# Shaping a nanobody against a rhodanese-like protein

The target is a rhodanese-like domain-containing protein from Flavobacteriaceae.

Target sequence: MITLEDFKKEVIGKNVQLIDVRTKREYISGHIDNAILIPIANKEYFITEVQKLDKNKPVYIYCHTGVRSKKASSLLEEIGFLKIYNFTDGWKVWSKQQTP

Starting nanobody, numbered sequentially rather than by an antibody scheme: EVQLVESGGGVVQPGGSLRLSCAASGFTVSKYFTYWYRQAAGIERELIASIFRSGDILYVDSVKGRFTISRDNSENTMYLQMNSLRAEDTGLYYCATVRRERGRATDVWGQGTLVTVSS

Modelled complex:
């Protein structure tokens, strides 16, 4: 779990492994800049795609409200990721923090 | 120290069956995420089946209904039962796990076992 403030510090303007686990429709409607879409709804696809990532580097994950990303966190831990940061506030909070 | 040895590959006709074994040493197979992948000549490795520490199992679509992953904790061995084999299943089959040591994660796999499906 990672707070909104720490998430901003670690992700904004950084080259990090940032995963949006929502649906494609949600992603197209708006997402955190540079997030890679890997939907959790299809577990086999999710596992296949995240196996391409570096398990020794931090991975940051989010969904809309943290429910789906909690499930994704468990899968990532199982397959060997060491540094998993679940942004549980998600797109719901993030989209409201964006100001013109 | 951590080793995986695949066996059970061979030549079979389409529609045939094979059972692959993955004998583990240096770790307990049921305590780690373990998986099978395969590689055909000139093609990138393909993840095909996984078994989680919980016992949950995932298969890719190309093998669902035909392949079964299992493990025998008394023998510290993971298995891949392959039924209804097709020519496109031909390749080198590896079992793998992730070793965590000194704050690092490293994938470990064996030398592979060859499966050839041809008439």
């Amino acid at each position: 779990m990672i707070t909104l403030e720490d998430f901003k510090k670690e992700v904004i303007g950084k080259n990090v492994q940032l995963i949006d686990v929502r649906t494609k429709r949600e992603y197209i409607s708006g997402h955190i800049d540079n997030a890679i879409l890997i939907p959790i709804a299809n577990k086999e696809y999710f596992i296949t795609e995240v196996q391409k990532l570096d398990k020794n580097k931090p991975v940051y994950i989010y969904c809309h409200t943290g429910v789906r990303s909690k499930k994704a966190s468990s899968l990532l831990e199982e397959i060997g990721f060491l540094k998993i940061y679940n942004f549980t506030d998600g797109w719901k909070v993030w989209s409201k923090q964006q100001t013109p | 120290e951590v080793q995986l040895v695949e066996s059970g590959g061979g030549v079979v006709q389409p529609g045939g069956s094979l059972r692959l074994s993955c004998a583990a040493s240096g770790f307990t197979v049921s305590k780690y995420f373990t998986y099978w992948y395969r590689q055909a000549a000139g093609i990138e490795r393909e993840l095909i089946a996984s078994i989680f520490r919980s016992g949950d199992i995932l298969y890719v679509d190309s093998v669902k209904g035909r392949f079964t992953i299992s493990r025998d904790n008394s023998e510290n061995t993971m298995y891949l039962q392959m039924n209804s084999l097709r020519a496109e299943d031909t390749g080198l089959y590896y079992c793998a796990t992730v070793r965590r040591e000194r704050g690092r994660a490293t994938d470990v796999w064996g030398q592979g076992t060859l499966v050839t499906v041809s008439s």

All structures and binding effects here are computed predictions, not measurements.

## CDR3 and the target's loops

Bearing V98T, the binder is predicted to bind far more strongly. Threonine lies against target K55 and G80 just as valine did, though its hydroxyl may better suit the neighbouring lysine. Elsewhere, binder Y35 gains a hydrogen bond to target Q51, binder E44 pairs with target K52, and binder F33 replaces F52 against target I47. This variant becomes the current lead.

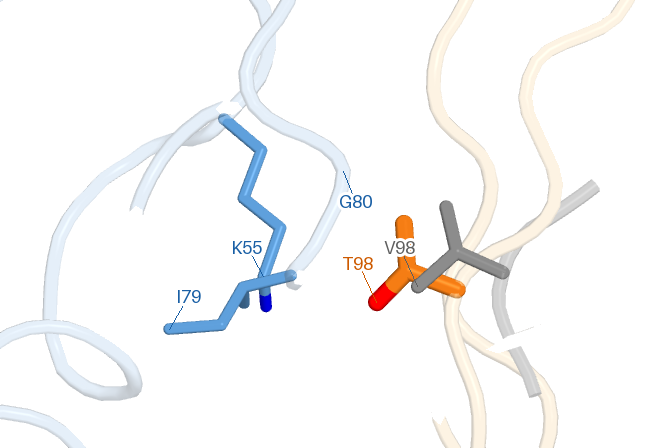
V98T beside target K55, I79 and G80, with the old side chain gray, the new one orange and target residues blue. These views use one predicted model apiece and draw its polar contacts as dashes; the text goes by what most predictions agree on, which may be fewer bonds.

With T34M/I57T/R100K added, the modelled hold tightens. Binder positions 34 and 57 make no lasting target contact before or after. In CDR3, K100 stays against target G80 and L82 but trades arginine's salt bridge to E77 for a hydrogen bond to its backbone. These contacts do not explain the gain, and all three swaps pass together into the current lead.

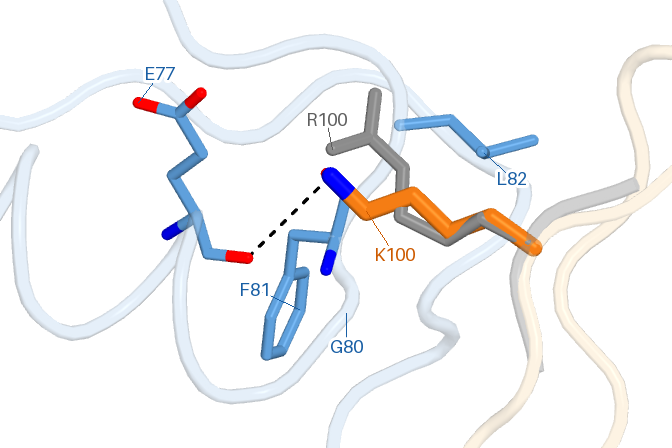
R100K beside target E77, G80, F81 and L82.

G103N is predicted to be roughly affinity-neutral. Glycine and asparagine alike only graze target N56 and L82, so the added amide seems to find no useful partner. The swap is left behind.

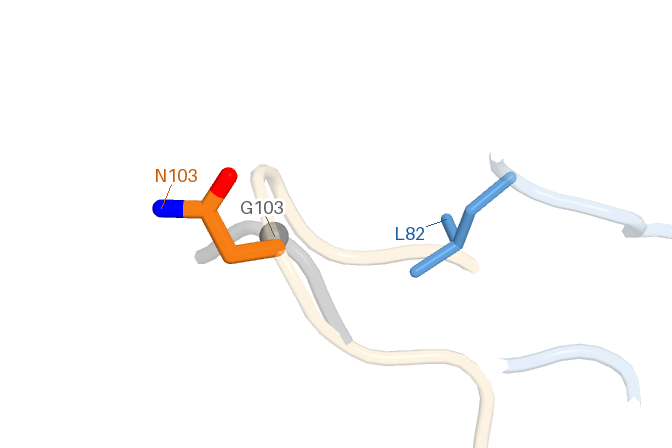
G103N near target L82.

Carrying D107E, the binder has about the same predicted strength. Either acid forms a salt bridge with target K55, suggesting that length matters little here. Binder Y35 loses its contacts with target I47 and Q51, while binder R53 and K100 gain salt bridges to target E77. The current lead keeps D107.

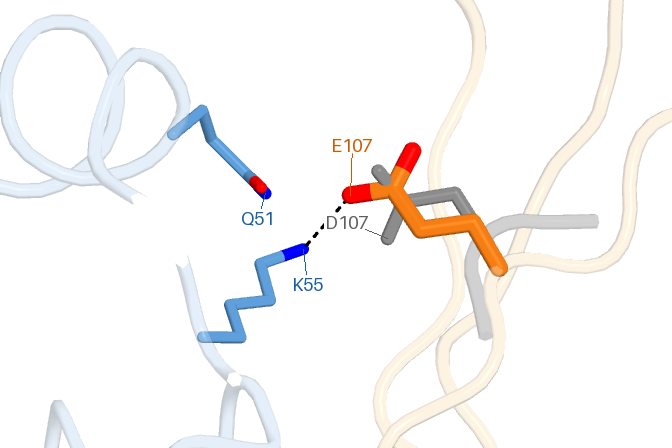
D107E with target Q51 and K55.

## CDR1 and CDR2 along the helices

With L58Q/K100L/R104Y, the predicted hold loosens greatly. In CDR2, residue 58 moves from target K43 and E44 to I47. In CDR3, L100 cannot keep lysine's hydrogen bond to the target's E77 backbone, and Y104 settles against target N56. The whole binder shifts, and its Y35 loses target I47 and the bond to Q51. No single swap can be blamed, and none is kept.

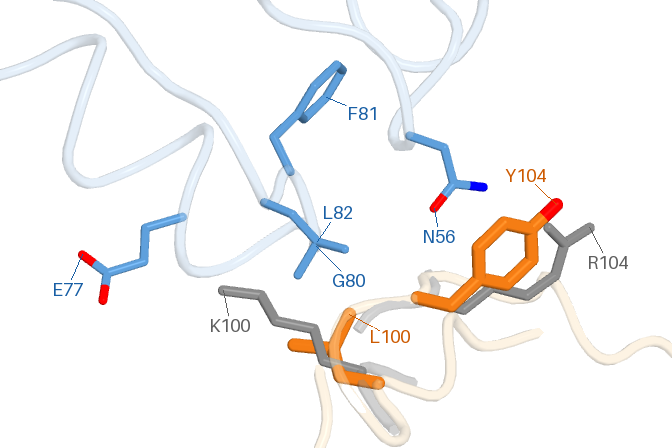
K100L/R104Y beside target N56, E77, G80, F81 and L82.

F33V/Y35P/R104Y reduces computed affinity and is dropped. Binder F33 covers target I47, E78 and I79, whereas valine reaches only E78. Proline at binder position 35 gives up tyrosine's contacts with target I47 and Q51, and binder Y104 again meets target N56. Removing two CDR1 rings plausibly leaves the helices poorly covered.

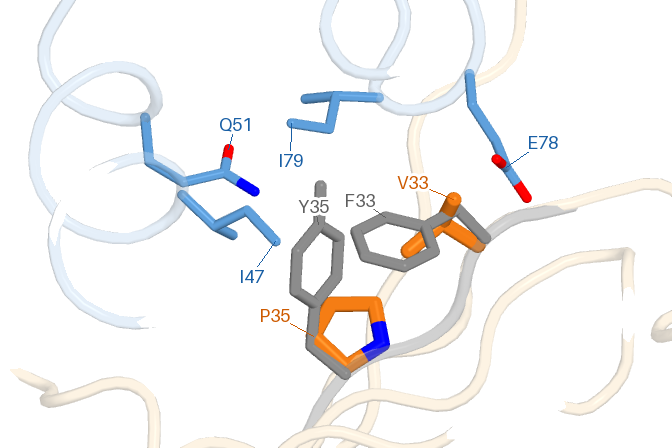
F33V/Y35P facing target I47, Q51, E78 and I79.

Bearing Y35F/L58E/Y59M, the binder is expected to bind about as strongly as before. Without a hydroxyl, binder F35 cannot hydrogen-bond to target Q51. Binder E58 lies against target K43 and I47 instead of K43 and E44, and position 59 still only skims target E44. New packing by binder L47 and F52 may compensate for the missing bond. The current lead stands.

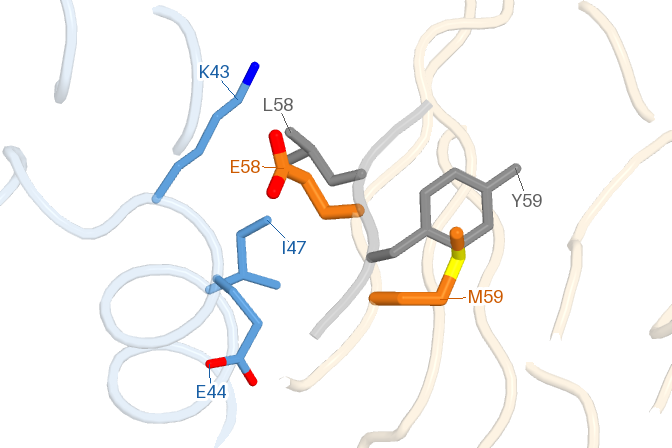
L58E/Y59M near target K43, E44 and I47.

## Around target E78, K55 and N56

With R53Y/T98M/A105Q, the predicted hold weakens sharply. In the current lead, R53 forms a salt bridge with target E78, T98 hydrogen-bonds to target K55, and A105 nestles against target K55 and L82 while its backbone bonds to N56. The variant cannot be placed reliably on the target, so its contacts are unknown. Lost charge and crowding are both possible causes, and it is discarded.

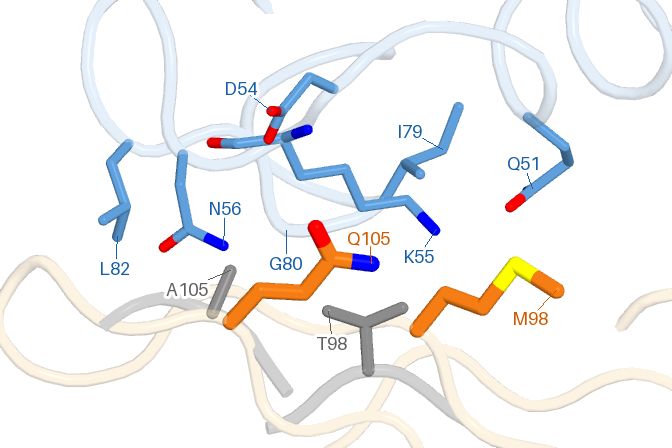
T98M/A105Q laid onto the earlier design's pose, near target residues including K55, N56, G80 and L82.

R104L is essentially neutral for predicted affinity and is not adopted. Like arginine, leucine only brushes target N56 and L82, which suggests that this CDR3 position has little need for a charge.

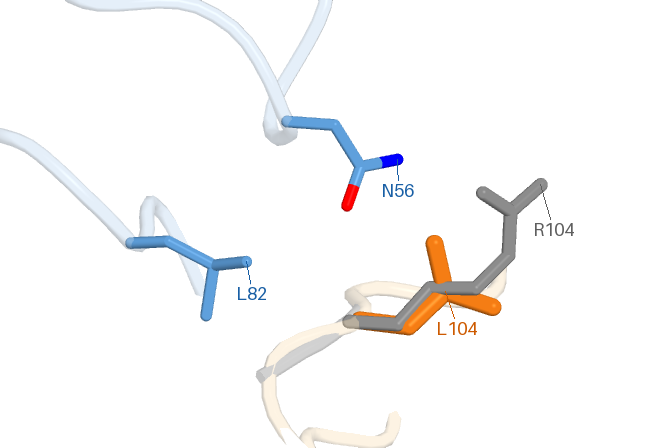
R104L near target N56 and L82.

Carrying R104V, the binder also shows little change in modelled strength. The shorter, branched side chain is just as marginal to target N56 and L82, consistent with a tolerant position at the rim. R104 stays.

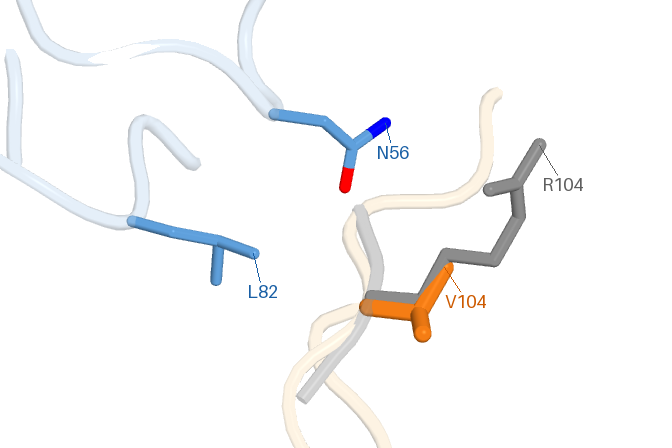
R104V near target N56 and L82.

With R53L/T98V/R104L, the computed hold becomes much looser. Binder L53 keeps the backbone hydrogen bond to target E78 but loses the salt bridge, and binder V98 cannot hydrogen-bond to target K55. CDR1 also loses its packing against target I47 and its bond to Q51. Since R104L alone changes little, the other two swaps are the likely cause. None is retained.

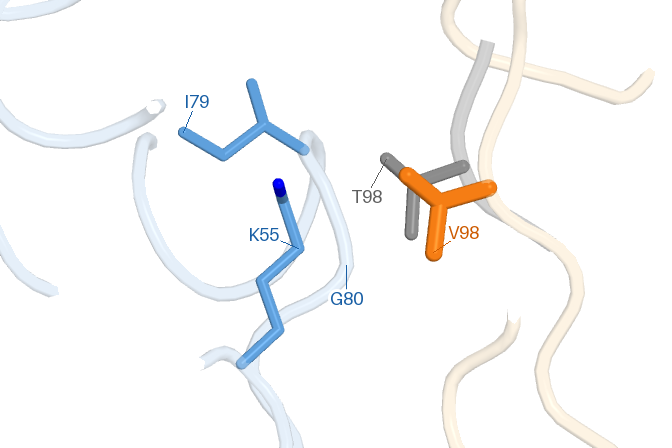
T98V beside target K55, I79 and G80.

R53K/T98V/K100R lowers predicted affinity and is set aside. Though still positive, binder K53 misses the salt bridge to target E78, and V98 again lacks the bond to target K55. Binder R100 adds a salt bridge to target E77, apparently too little to compensate. The same CDR1 contacts disappear in both returns to valine, hinting that position 98 influences how the whole binder sits.

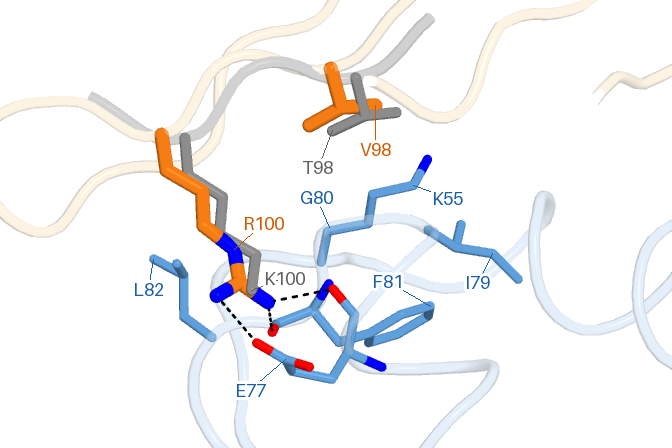
T98V/K100R among target K55, E77, I79, G80, F81 and L82.

## The helical face and its surroundings

Bearing L58F, the binder is predicted to bind less strongly. Leucine rests on target K43 and E44, whereas the ring rests on E44 and I47. Binder D61 comes close to the like-charged target E44, and binder R53 loses its salt bridge to target E78. The extra bulk may nudge CDR2 out of place, and the current lead keeps leucine.

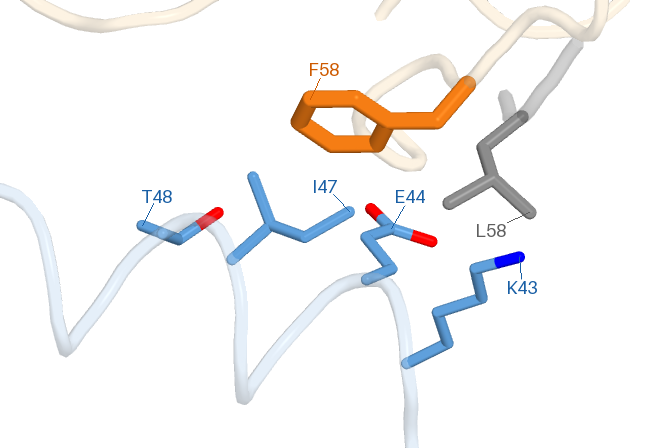
L58F beside target K43, E44, I47 and T48.

With T28I, the modelled hold stays about the same. Neither side chain at this CDR1 position touches the target consistently, so added hydrophobic surface presumably has nothing to cover. The swap is not kept.

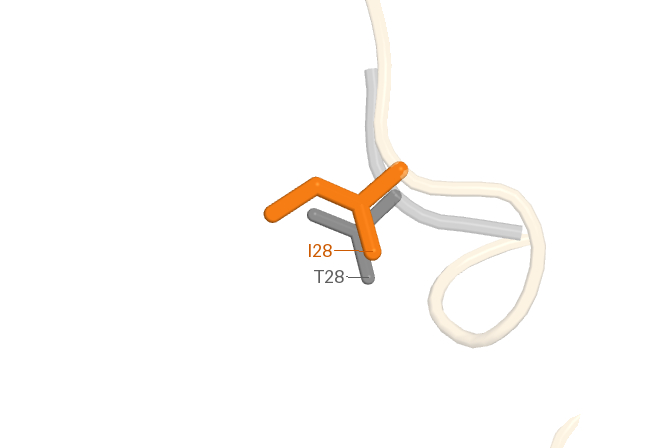
T28I, with no target residue close enough to draw.

V29L/K31R/D107E is about neutral for computed affinity. Both CDR1 positions remain without stable target contacts, and binder E107 again preserves the salt bridge to target K55. These conservative swaps leave the current lead in place.

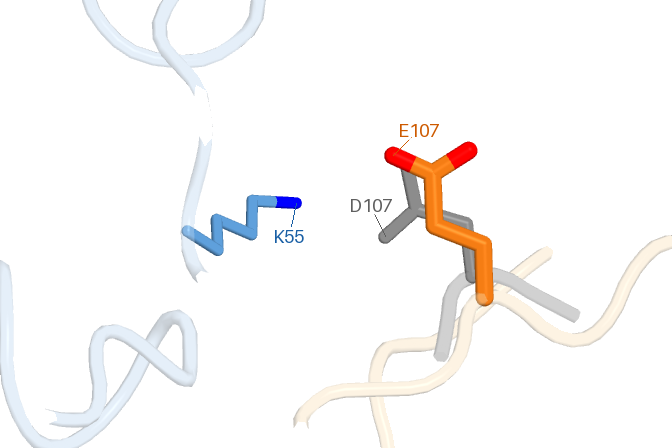
D107E beside target K55.

Carrying F33W/K100E/G103T, the binder is predicted to bind far less strongly. Binder W33 keeps target I47 and I79 but exchanges E78 for Q51, while binder Y35 and L47 lose their packing against target I47. Binder E100 loses the bond to the target's E77 backbone and brings negative charge near that acid. Position 103 remains peripheral. Crowding and repulsion could both contribute, and the variant is dropped.

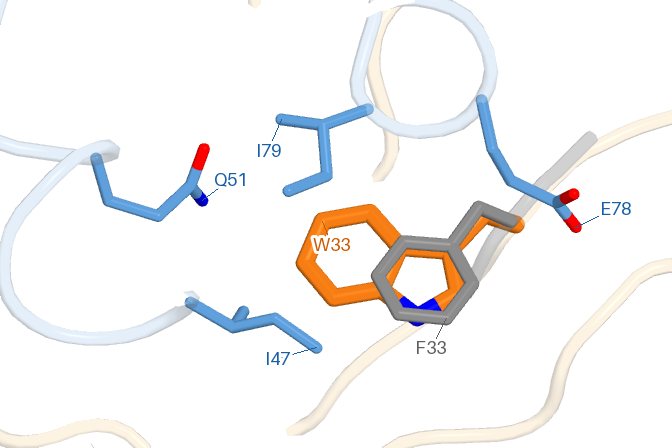
F33W facing target I47, Q51, E78 and I79.

With D56E/R99I/T106V, the predicted hold tightens. None of these positions, one in CDR2 and two in CDR3, makes a lasting target contact before or after. Binder K64 loses its salt bridge to target E44, and binder T98 and K100 lose touch with target G80, so the contacts do not explain the gain. An effect on loop shape is possible. All three swaps are carried forward.

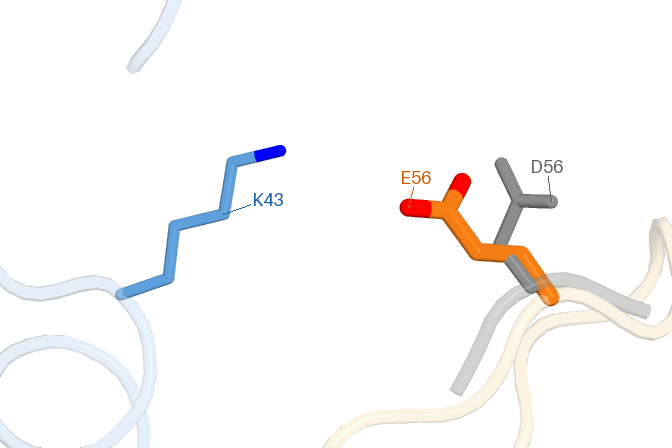
D56E near target K43.

## The whole interface

The best design combines V98T, T34M/I57T/R100K and D56E/R99I/T106V. It is predicted to bind far better than the starting nanobody, with moderate confidence in the modelled interface.

Final sequence: EVQLVESGGGVVQPGGSLRLSCAASGFTVSKYFMYWYRQAAGIERELIASIFRSGETLYVDSVKGRFTISRDNSENTMYLQMNSLRAEDTGLYYCATTIKERGRAVDVWGQGTLVTVSS

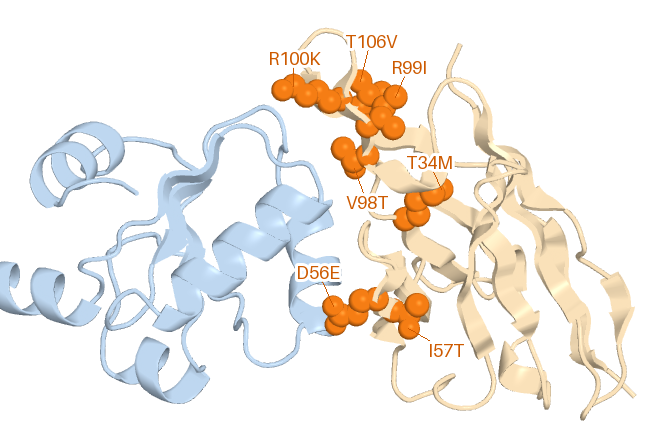
The final complex, with the target pale blue, the binder pale orange and side chains that differ from the start as orange spheres.

The predictions favor a small polar side chain at binder position 98, beside target K55: threonine there gives the only gain traced to a single swap. Nearby, either aspartate or glutamate at 107 pairs with that lysine, and a compact A105 bonds through its backbone to target N56.

Along the helices, the favored binder keeps F33 over target I47 and I79, F52 against target L75 and E78, an aromatic residue at 35, and leucine rather than phenylalanine at 58. Near the target's acidic E77 and E78, it carries arginine at 53 and lysine at 100. Apart from position 58, these preferences rest on combined swaps or, for F52, on contacts alone.

The predictions argue against shrinking both CDR1 rings, returning to valine at 98 or replacing R53. Bulkier residues at 33, 98 and 105, and leucine or glutamate at 100, are also suspect, though each appears only alongside other swaps. Binder positions 28, 103 and 104 tolerate the single swaps tried, with no clear predicted benefit.